A histidine projects from a helix of the target, with methionines and leucines around it and an aspartate one turn away, offering a binder both a ring to lean against and a hydrogen-bonding partner. The target is a bacterial metal-dependent phosphohydrolase, or possibly one domain of it. Every structure here is computed, and every gain or loss in binding is a prediction rather than a measurement.

Target sequence: MKPELSEKIDEYIKNMPSLPTSVAKVLEVCNNPQTSPADLNHVISLDPVLVGRVLKLINSAYYGLSSHVTNLVRAIIMLGINTVKNLALSTAVMGNLAGKKDPLGLDMEGFWRHSLCVGVAAKLLAKKRGIDPKLAEEYFTAGLLHDIGKIPLNTVLSKEYMLTLHEADMERISLHKGEEKTLGLDHCAAGAMVVKAWKLEGAVGDAIIFHHSSEAYAGNSVDVLYSVIAANRFASLGDIGFAGDRYPDKIEKSVWDALGITQEAFAELEPMVNSEIEKAKIFLKI

Starting binder, a 66-residue minibinder: MSKLEKMFEKFLEIAENGENREAFLKFLAEFAKAESKEERYRVYFKYASKIRDDEFRRLFHKFIAE

Predicted structure:
Amino acid sequence: MKPELSEKIDEYIKNMPSLPTSVAKVLEVCNNPQTSPADLNHVISLDPVLVGRVLKLINSAYYGLSSHVTNLVRAIIMLGINTVKNLALSTAVMGNLAGKKDPLGLDMEGFWRHSLCVGVAAKLLAKKRGIDPKLAEEYFTAGLLHDIGKIPLNTVLSKEYMLTLHEADMERISLHKGEEKTLGLDHCAAGAMVVKAWKLEGAVGDAIIFHHSSEAYAGNSVDVLYSVIAANRFASLGDIGFAGDRYPDKIEKSVWDALGITQEAFAELEPMVNSEIEKAKIFLKI
Amino acid sequence: MSKLEKMFEKFLEIAENGENREAFLKFLAEFAKAESKEERYRVYFKYASKIRDDEFRRLFHKFIAE
Repeated sequence: MKPELSEKIDEYIKNMPSLPTSVAKVLEVCNNPQTSPADLNHVISLDPVLVGRVLKLINSAYYGLSSHVTNLVRAIIMLGINTVKNLALSTAVMGNLAGKKDPLGLDMEGFWRHSLCVGVAAKLLAKKRGIDPKLAEEYFTAGLLHDIGKIPLNTVLSKEYMLTLHEADMERISLHKGEEKTLGLDHCAAGAMVVKAWKLEGAVGDAIIFHHSSEAYAGNSVDVLYSVIAANRFASLGDIGFAGDRYPDKIEKSVWDALGITQEAFAELEPMVNSEIEKAKIFLKI
Repeated sequence: MSKLEKMFEKFLEIAENGENREAFLKFLAEFAKAESKEERYRVYFKYASKIRDDEFRRLFHKFIAE
């Protein structure tokens, strides 16, 4: 890593706001296996803005509830604690990691559209593979947030990141290889710094850190990680958004084997992914 | 003919191949308004996922290098 670039990234990470106390408490409560829906509701309700955003998403077409939900306890009962936890996390991270208004490198609107596509595709794949619906939201959140390491690079090193994008595009290499070549670190390494600063434990943090180094992964969230990796390639080859990776890496056969699906079978989900993304665009409006 | 006009003609030739014509026309409109190297990069990457023609990539990088 080039020393002056490393110092700029470290300074940005050190000066990043902590996640709101309410979100940090939500994560603590949800990591406790004894947590009740009432415990989670209590902690979230200390932050009325978070409550409002979570309820707005829950009542959107993406979740397709038959009736309007006006409080978090009912939302937890209807959708499960995993879903509400992941919505609170998604809302908080997106609200606190917005990036620079006019960055020189990556277009943030395209970045978030790509990220949404990865989340939708990962969740849809999980459901098609028979993952319990109560557990599927973690796949969405992991996909949505997997690329957030690009945000400090694009914000703090905006000029250098523009040149990184240029280099990767010109040489027809994957973006993370271009980042390593030009900056001395990739967005997974930068993402690991965010994960540490915000204590984004579990499958979401693992997806952020390991989605380009899955063979080094020894944790407990292989299924989520591999689903995000497959969804990321799917989204990168599409045209819904753009997060800088015009020439994504091929996915190892072992990833497809573990998921129990071929790349061709995943590609057949495209019409359904497109339909779900239209419903999920509410995430980009909050 | 100016450098920008020559580049526009080449981009139009690519657009005549029919793939992603709408995205290409939007690209050209925004590219014409870009006044700096940085703005031109931003416009290019905005459309990069929709315009995957290799000649588009080659022409842009040739133009920006000059």

The histidine is the target's H166, and the binder approaches it with its third and fourth helices and the loop between them. Residues numbered above 100 belong to the target, and the rest to the binder. Each variant is built on and compared with the working design, the best so far.

## Serine 49

What happens with S49G, late in the binder's third helix? It is predicted to improve binding. Serine rested against the target's D239 and F242 and hydrogen-bonded to the backbone of G241, whereas glycine only grazes that loop. Elsewhere, the backbone of A48 gains a hydrogen bond to R246, and R57 gains one to the backbone of D169, although F45 leaves F242 and R52 leaves L237. Removing the side chain may let the binder settle more favorably. S49G enters the working design.

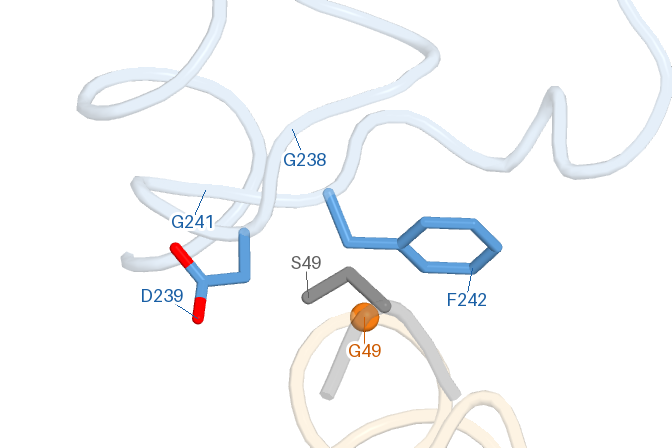
S49G beside the target's G238, D239, G241 and F242, with the old side chain gray, the new one orange and target residues blue. Each close-up shows one of several predicted models, with close polar atoms joined by dashes; the text goes by what most predictions agree on, which may be fewer bonds.

## The third helix and the loop

How does Y41L+R42K+R52I fare? The modelled interface deteriorates sharply, and the binder can no longer be placed reliably. In the third helix, Y41 lay against M162 and hydrogen-bonded to H166, while R42 bonded to the backbone of P103. In the loop, R52 bonded to the backbones of S236 and G238. Leucine and isoleucine side chains cannot form such bonds, but the blame cannot be divided. The variant is dropped.

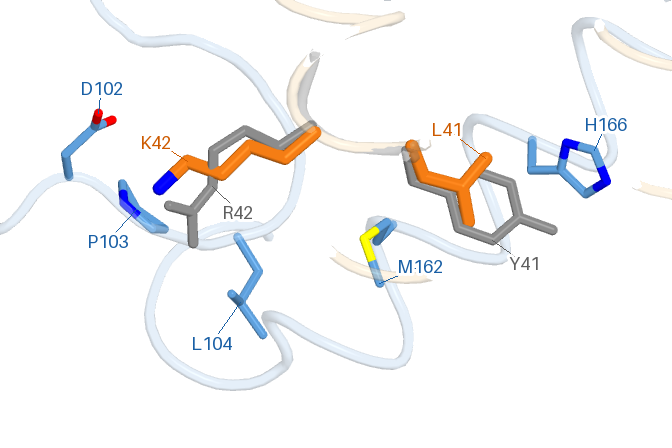
R42K and Y41L near the target's P103, L104, M162 and H166.

## Polar replacements

What about Y41R+R42Q+Y44H+D54N? This is predicted to impair binding severely, leaving the arrangement uncertain. Besides changing positions 41 and 42, it shortens Y44, which hydrogen-bonded to the target's D169 and R246. It also neutralizes D54 in the fourth helix, the salt-bridge partner of R172. Histidine may not reach as far as tyrosine, and arginine may suit the greasy M162 poorly. None of the substitutions is kept.

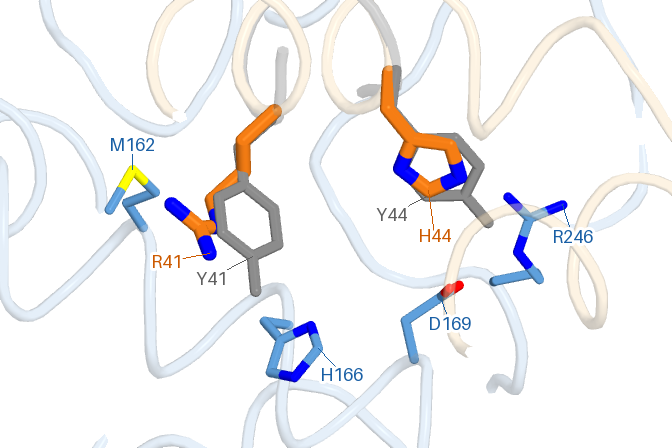
Y41R and Y44H, laid onto the earlier design's pose, with the target's M162, H166, D169 and R246.

## A hydroxyl and two charges

Where does E38Q+Y44F+R57E lead? The modelled interface is much poorer, with no dependable geometry. E38, in the third helix, touched L104 and M162. Phenylalanine at 44 lacks the hydroxyl that bonded to D169 and R246. R57, in the fourth helix, bonded to Y247 and the backbone of D169, and glutamate there could be repelled by that aspartate, despite the positive R172 nearby. Any of these might contribute, and the working design stands.

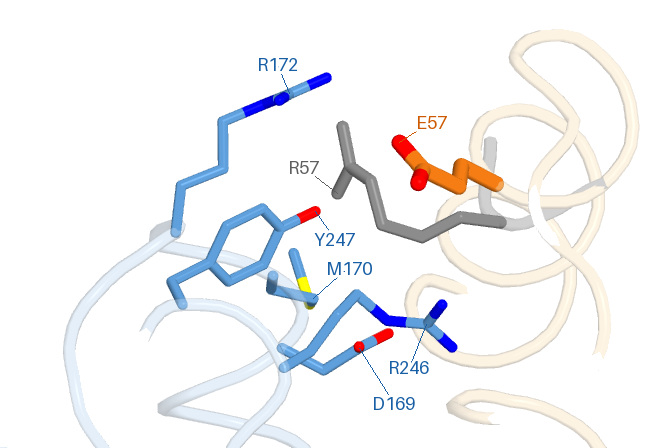
R57E, laid onto the earlier design's pose, among the target's D169, M170, R172, R246 and Y247.

## Rearranging the aromatic rings

What does F45N+I51F+R57Y do? Predicted binding falls steeply, and no trustworthy complex emerges. F45, in the third helix, covered L165, H166 and D169, and a small polar asparagine would probably leave that surface underfilled. The loop residue I51 bonded to R246 through its backbone, which phenylalanine could in principle also do, while tyrosine at 57 gives up arginine's charge and flexibility. This variant is set aside.

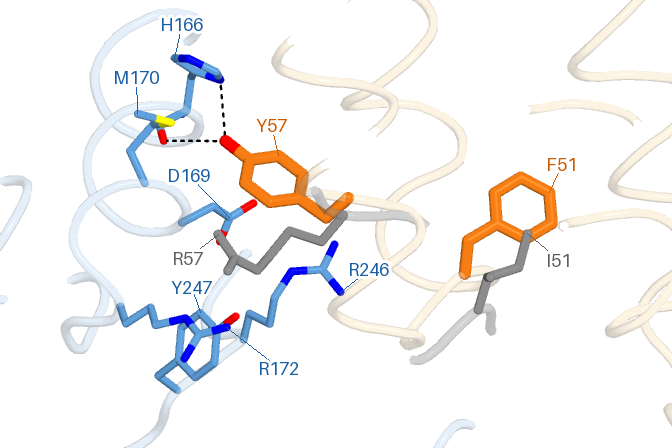
R57Y and I51F near the target's D169, R172, R246 and Y247.

## Phenylalanine 45

And F45L alone? It is predicted to impair binding greatly, with the binder's position left unresolved. Leucine is still hydrophobic, but it is smaller and lacks the flat ring that lay across L165, H166 and D169. In these surroundings the ring appears to provide support that leucine cannot, so F45 stays.

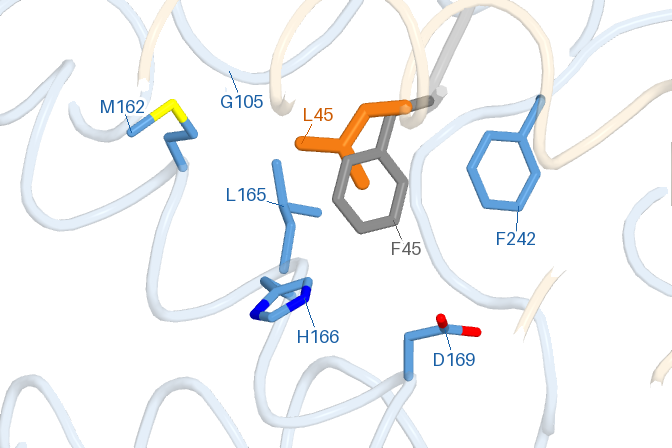
F45L beside the target's L165, H166, D169 and F242.

## Positions 45 and 54

What comes of F45Y+D54L? Predicted binding is essentially unchanged. Tyrosine keeps contact with L165 but meets G105 and F242 in place of H166 and D169, and Y41 also loses its hold on H166. Leucine at 54 gives up the salt bridge to R172, while R57 gains one to D169. Gains and losses may cancel, and the pair is not adopted.

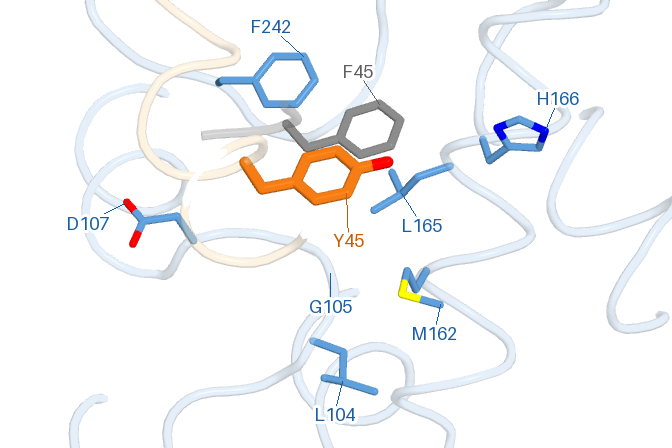
F45Y with the target's G105, L165, H166 and F242.

## Around the binder's loop

How does the interface respond to A48K+K50T+R52L? In the model it deteriorates badly, and the docking becomes unreliable. A48, near the end of the third helix, sat against F242 with its backbone bonded to R246, so lysine would bring bulk and positive charge close to an arginine. K50 and R52 bonded to the target's backbone at D239, S236 and G238, and their shorter replacements probably cannot do the same. All three are discarded.

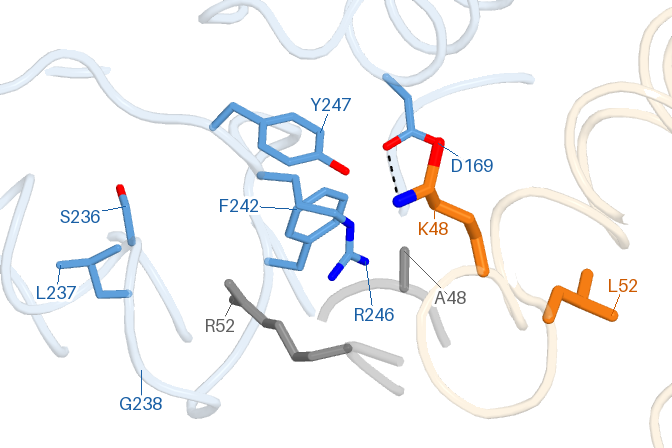
A48K and R52L near the target's S236, G238, F242 and R246.

## Positions 41, 54 and 58

What is the effect of Y41I+D54E+R58D? The modelled interface improves. Isoleucine still contacts M162 and H166, though without tyrosine's hydrogen bond, and glutamate at 54 preserves the salt bridge to R172. In the fourth helix, R58 held a positive charge near that same arginine, and aspartate turns the repulsion into a salt bridge. F45 also regains F242. The charge reversal is an attractive explanation, but it is not tested alone. All three are carried forward.

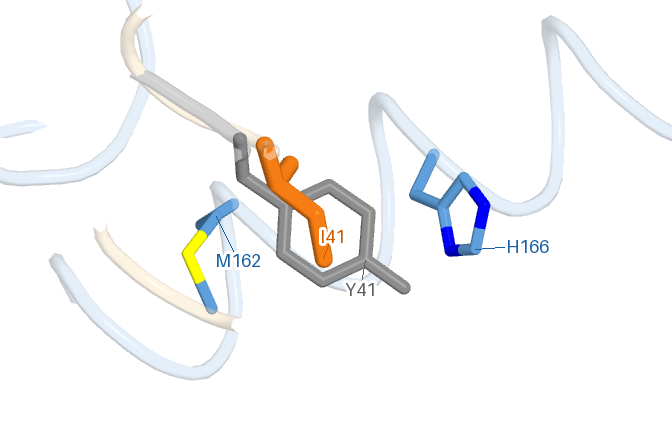
Y41I against the target's M162 and H166.

## Positions 45 and 60

What happens with F45L+F60Y? The pair is predicted to improve binding. Leucine lies against M162, L165 and H166, giving up the ring's contacts with D169 and F242. In the fourth helix, F60 only brushed H166, whereas tyrosine presses against it and forms a hydrogen bond. I64 now reaches M170, although E54 loses its salt bridge and Y44 its bond to R246.

Why is leucine acceptable now? Y60 may supply the grip on H166 that makes a ring at 45 unnecessary, but positions 41, 54 and 58 have also changed since F45L was tried alone. Both substitutions join the working design.

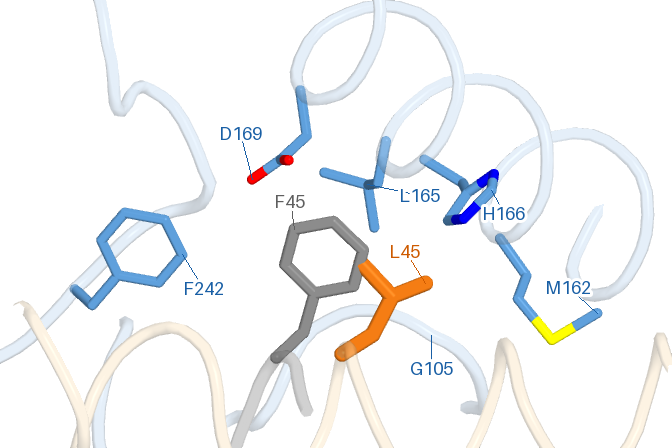
F45L with the target's M162, L165, H166, D169 and F242.

## Glycine 49 and two arginines

How does G49L+R52E+R57L turn out? A large loss of binding is predicted, with no settled placement. Leucine adds bulk where glycine skimmed F242 and R246. R52 bonded to the backbones of G238 and G241, and glutamate cannot donate hydrogen bonds as arginine does. R57 lay against R246 and bonded to Y247, a bond that leucine cannot make. The working design is retained.

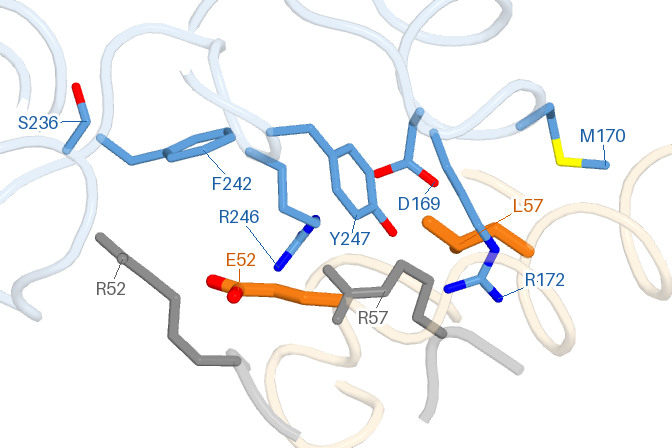
R52E and R57L, laid onto the earlier design's pose, with the target's R172, F242, R246 and Y247.

## Substitutions within chemical families

What follows from I41L+R42K+A48G+Y60W? The modelled interface deteriorates markedly, although many contacts survive. L41 still meets M162 and H166, and G48 keeps the backbone bond to R246. Lysine at 42 trades L104 and M162 for a salt bridge to D102 and a bond to the backbone of P103. Tryptophan bonds to H166 but no longer lies against it. E38 loses a salt bridge to K159, and R52 and R57 lose bonds to G238 and Y247, while E54 regains R172. A poorer overall fit is plausible, though the contacts do not single out a cause. The variant is dropped.

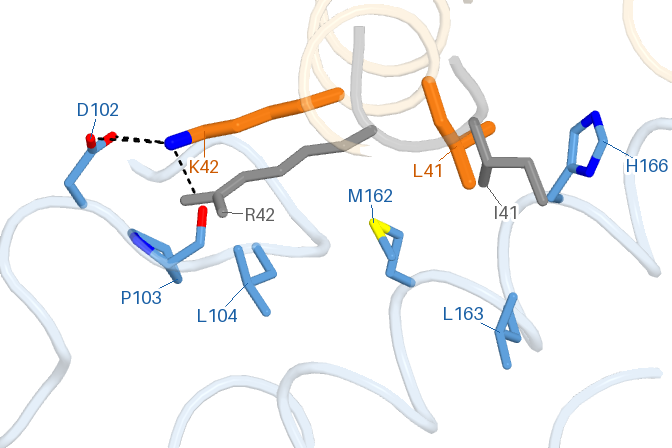
R42K and I41L near the target's D102, P103, L104, M162 and H166.

## Away from the contact surface

What about L4K+G18S+R40F+A65N? Binding is predicted to improve. These positions lie in the first helix, a loop, the third helix and the fourth helix, respectively. None had a steady contact with the target, and afterwards only N65 lightly approaches M170. The contacts do not explain the gain, which might come from the binder's own fold. All four are kept.

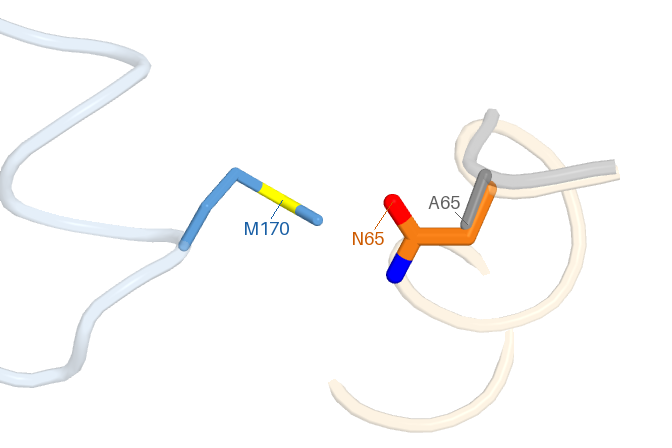
A65N near the target's M170.

## Arginine 42

What does R42K do by itself? It leaves predicted binding about where it was. Arginine touched both L104 and M162, while lysine keeps only M162. Either long, positive side chain seems acceptable, which suggests that R42K alone did not cause the earlier losses, although those variants had different backgrounds. R42 stays.

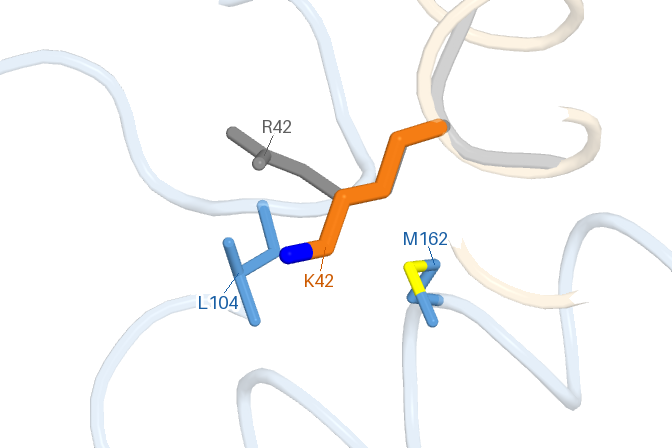
R42K beside the target's L104 and M162.

## What the target asks of a binder

The best design carries L4K+G18S+R40F+Y41I+F45L+S49G+D54E+R58D+F60Y+A65N. It is predicted to bind far better than the start, and its interface is modelled with confidence.

Final sequence: MSKKEKMFEKFLEIAENSENREAFLKFLAEFAKAESKEEFIRVYLKYAGKIRDEEFRDLYHKFINE

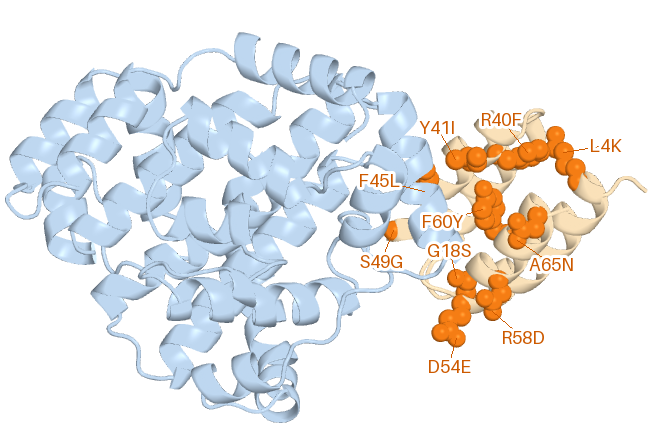
The final complex, with the target pale blue, the binder pale orange and side chains that differ from the start as orange spheres.

The predictions favor hydrophobic cover for the target's M162, L165, H166 and M170, supplied by the binder's I41, L45 and I64, with tyrosine at 60 both touching H166 and bonding to it. Leucine at 45 depends on its surroundings and is favored only in a design that includes Y60. Around this core, the favored design has hydrogen-bond donors at 44 and 61 for D169, and acids at 38 and 58 for K159 and R172. Position 42 accepts arginine or lysine.

Facing the target's loops, the predictions favor glycine at 49, alanine at 48 with its backbone bonded to R246, and arginines at 52 and 57 reaching G238 and Y247. They argue against adding bulk at 48 or 49, or replacing Y44, R52 or R57. Those warnings all come from combined substitutions, so the share of each position remains uncertain.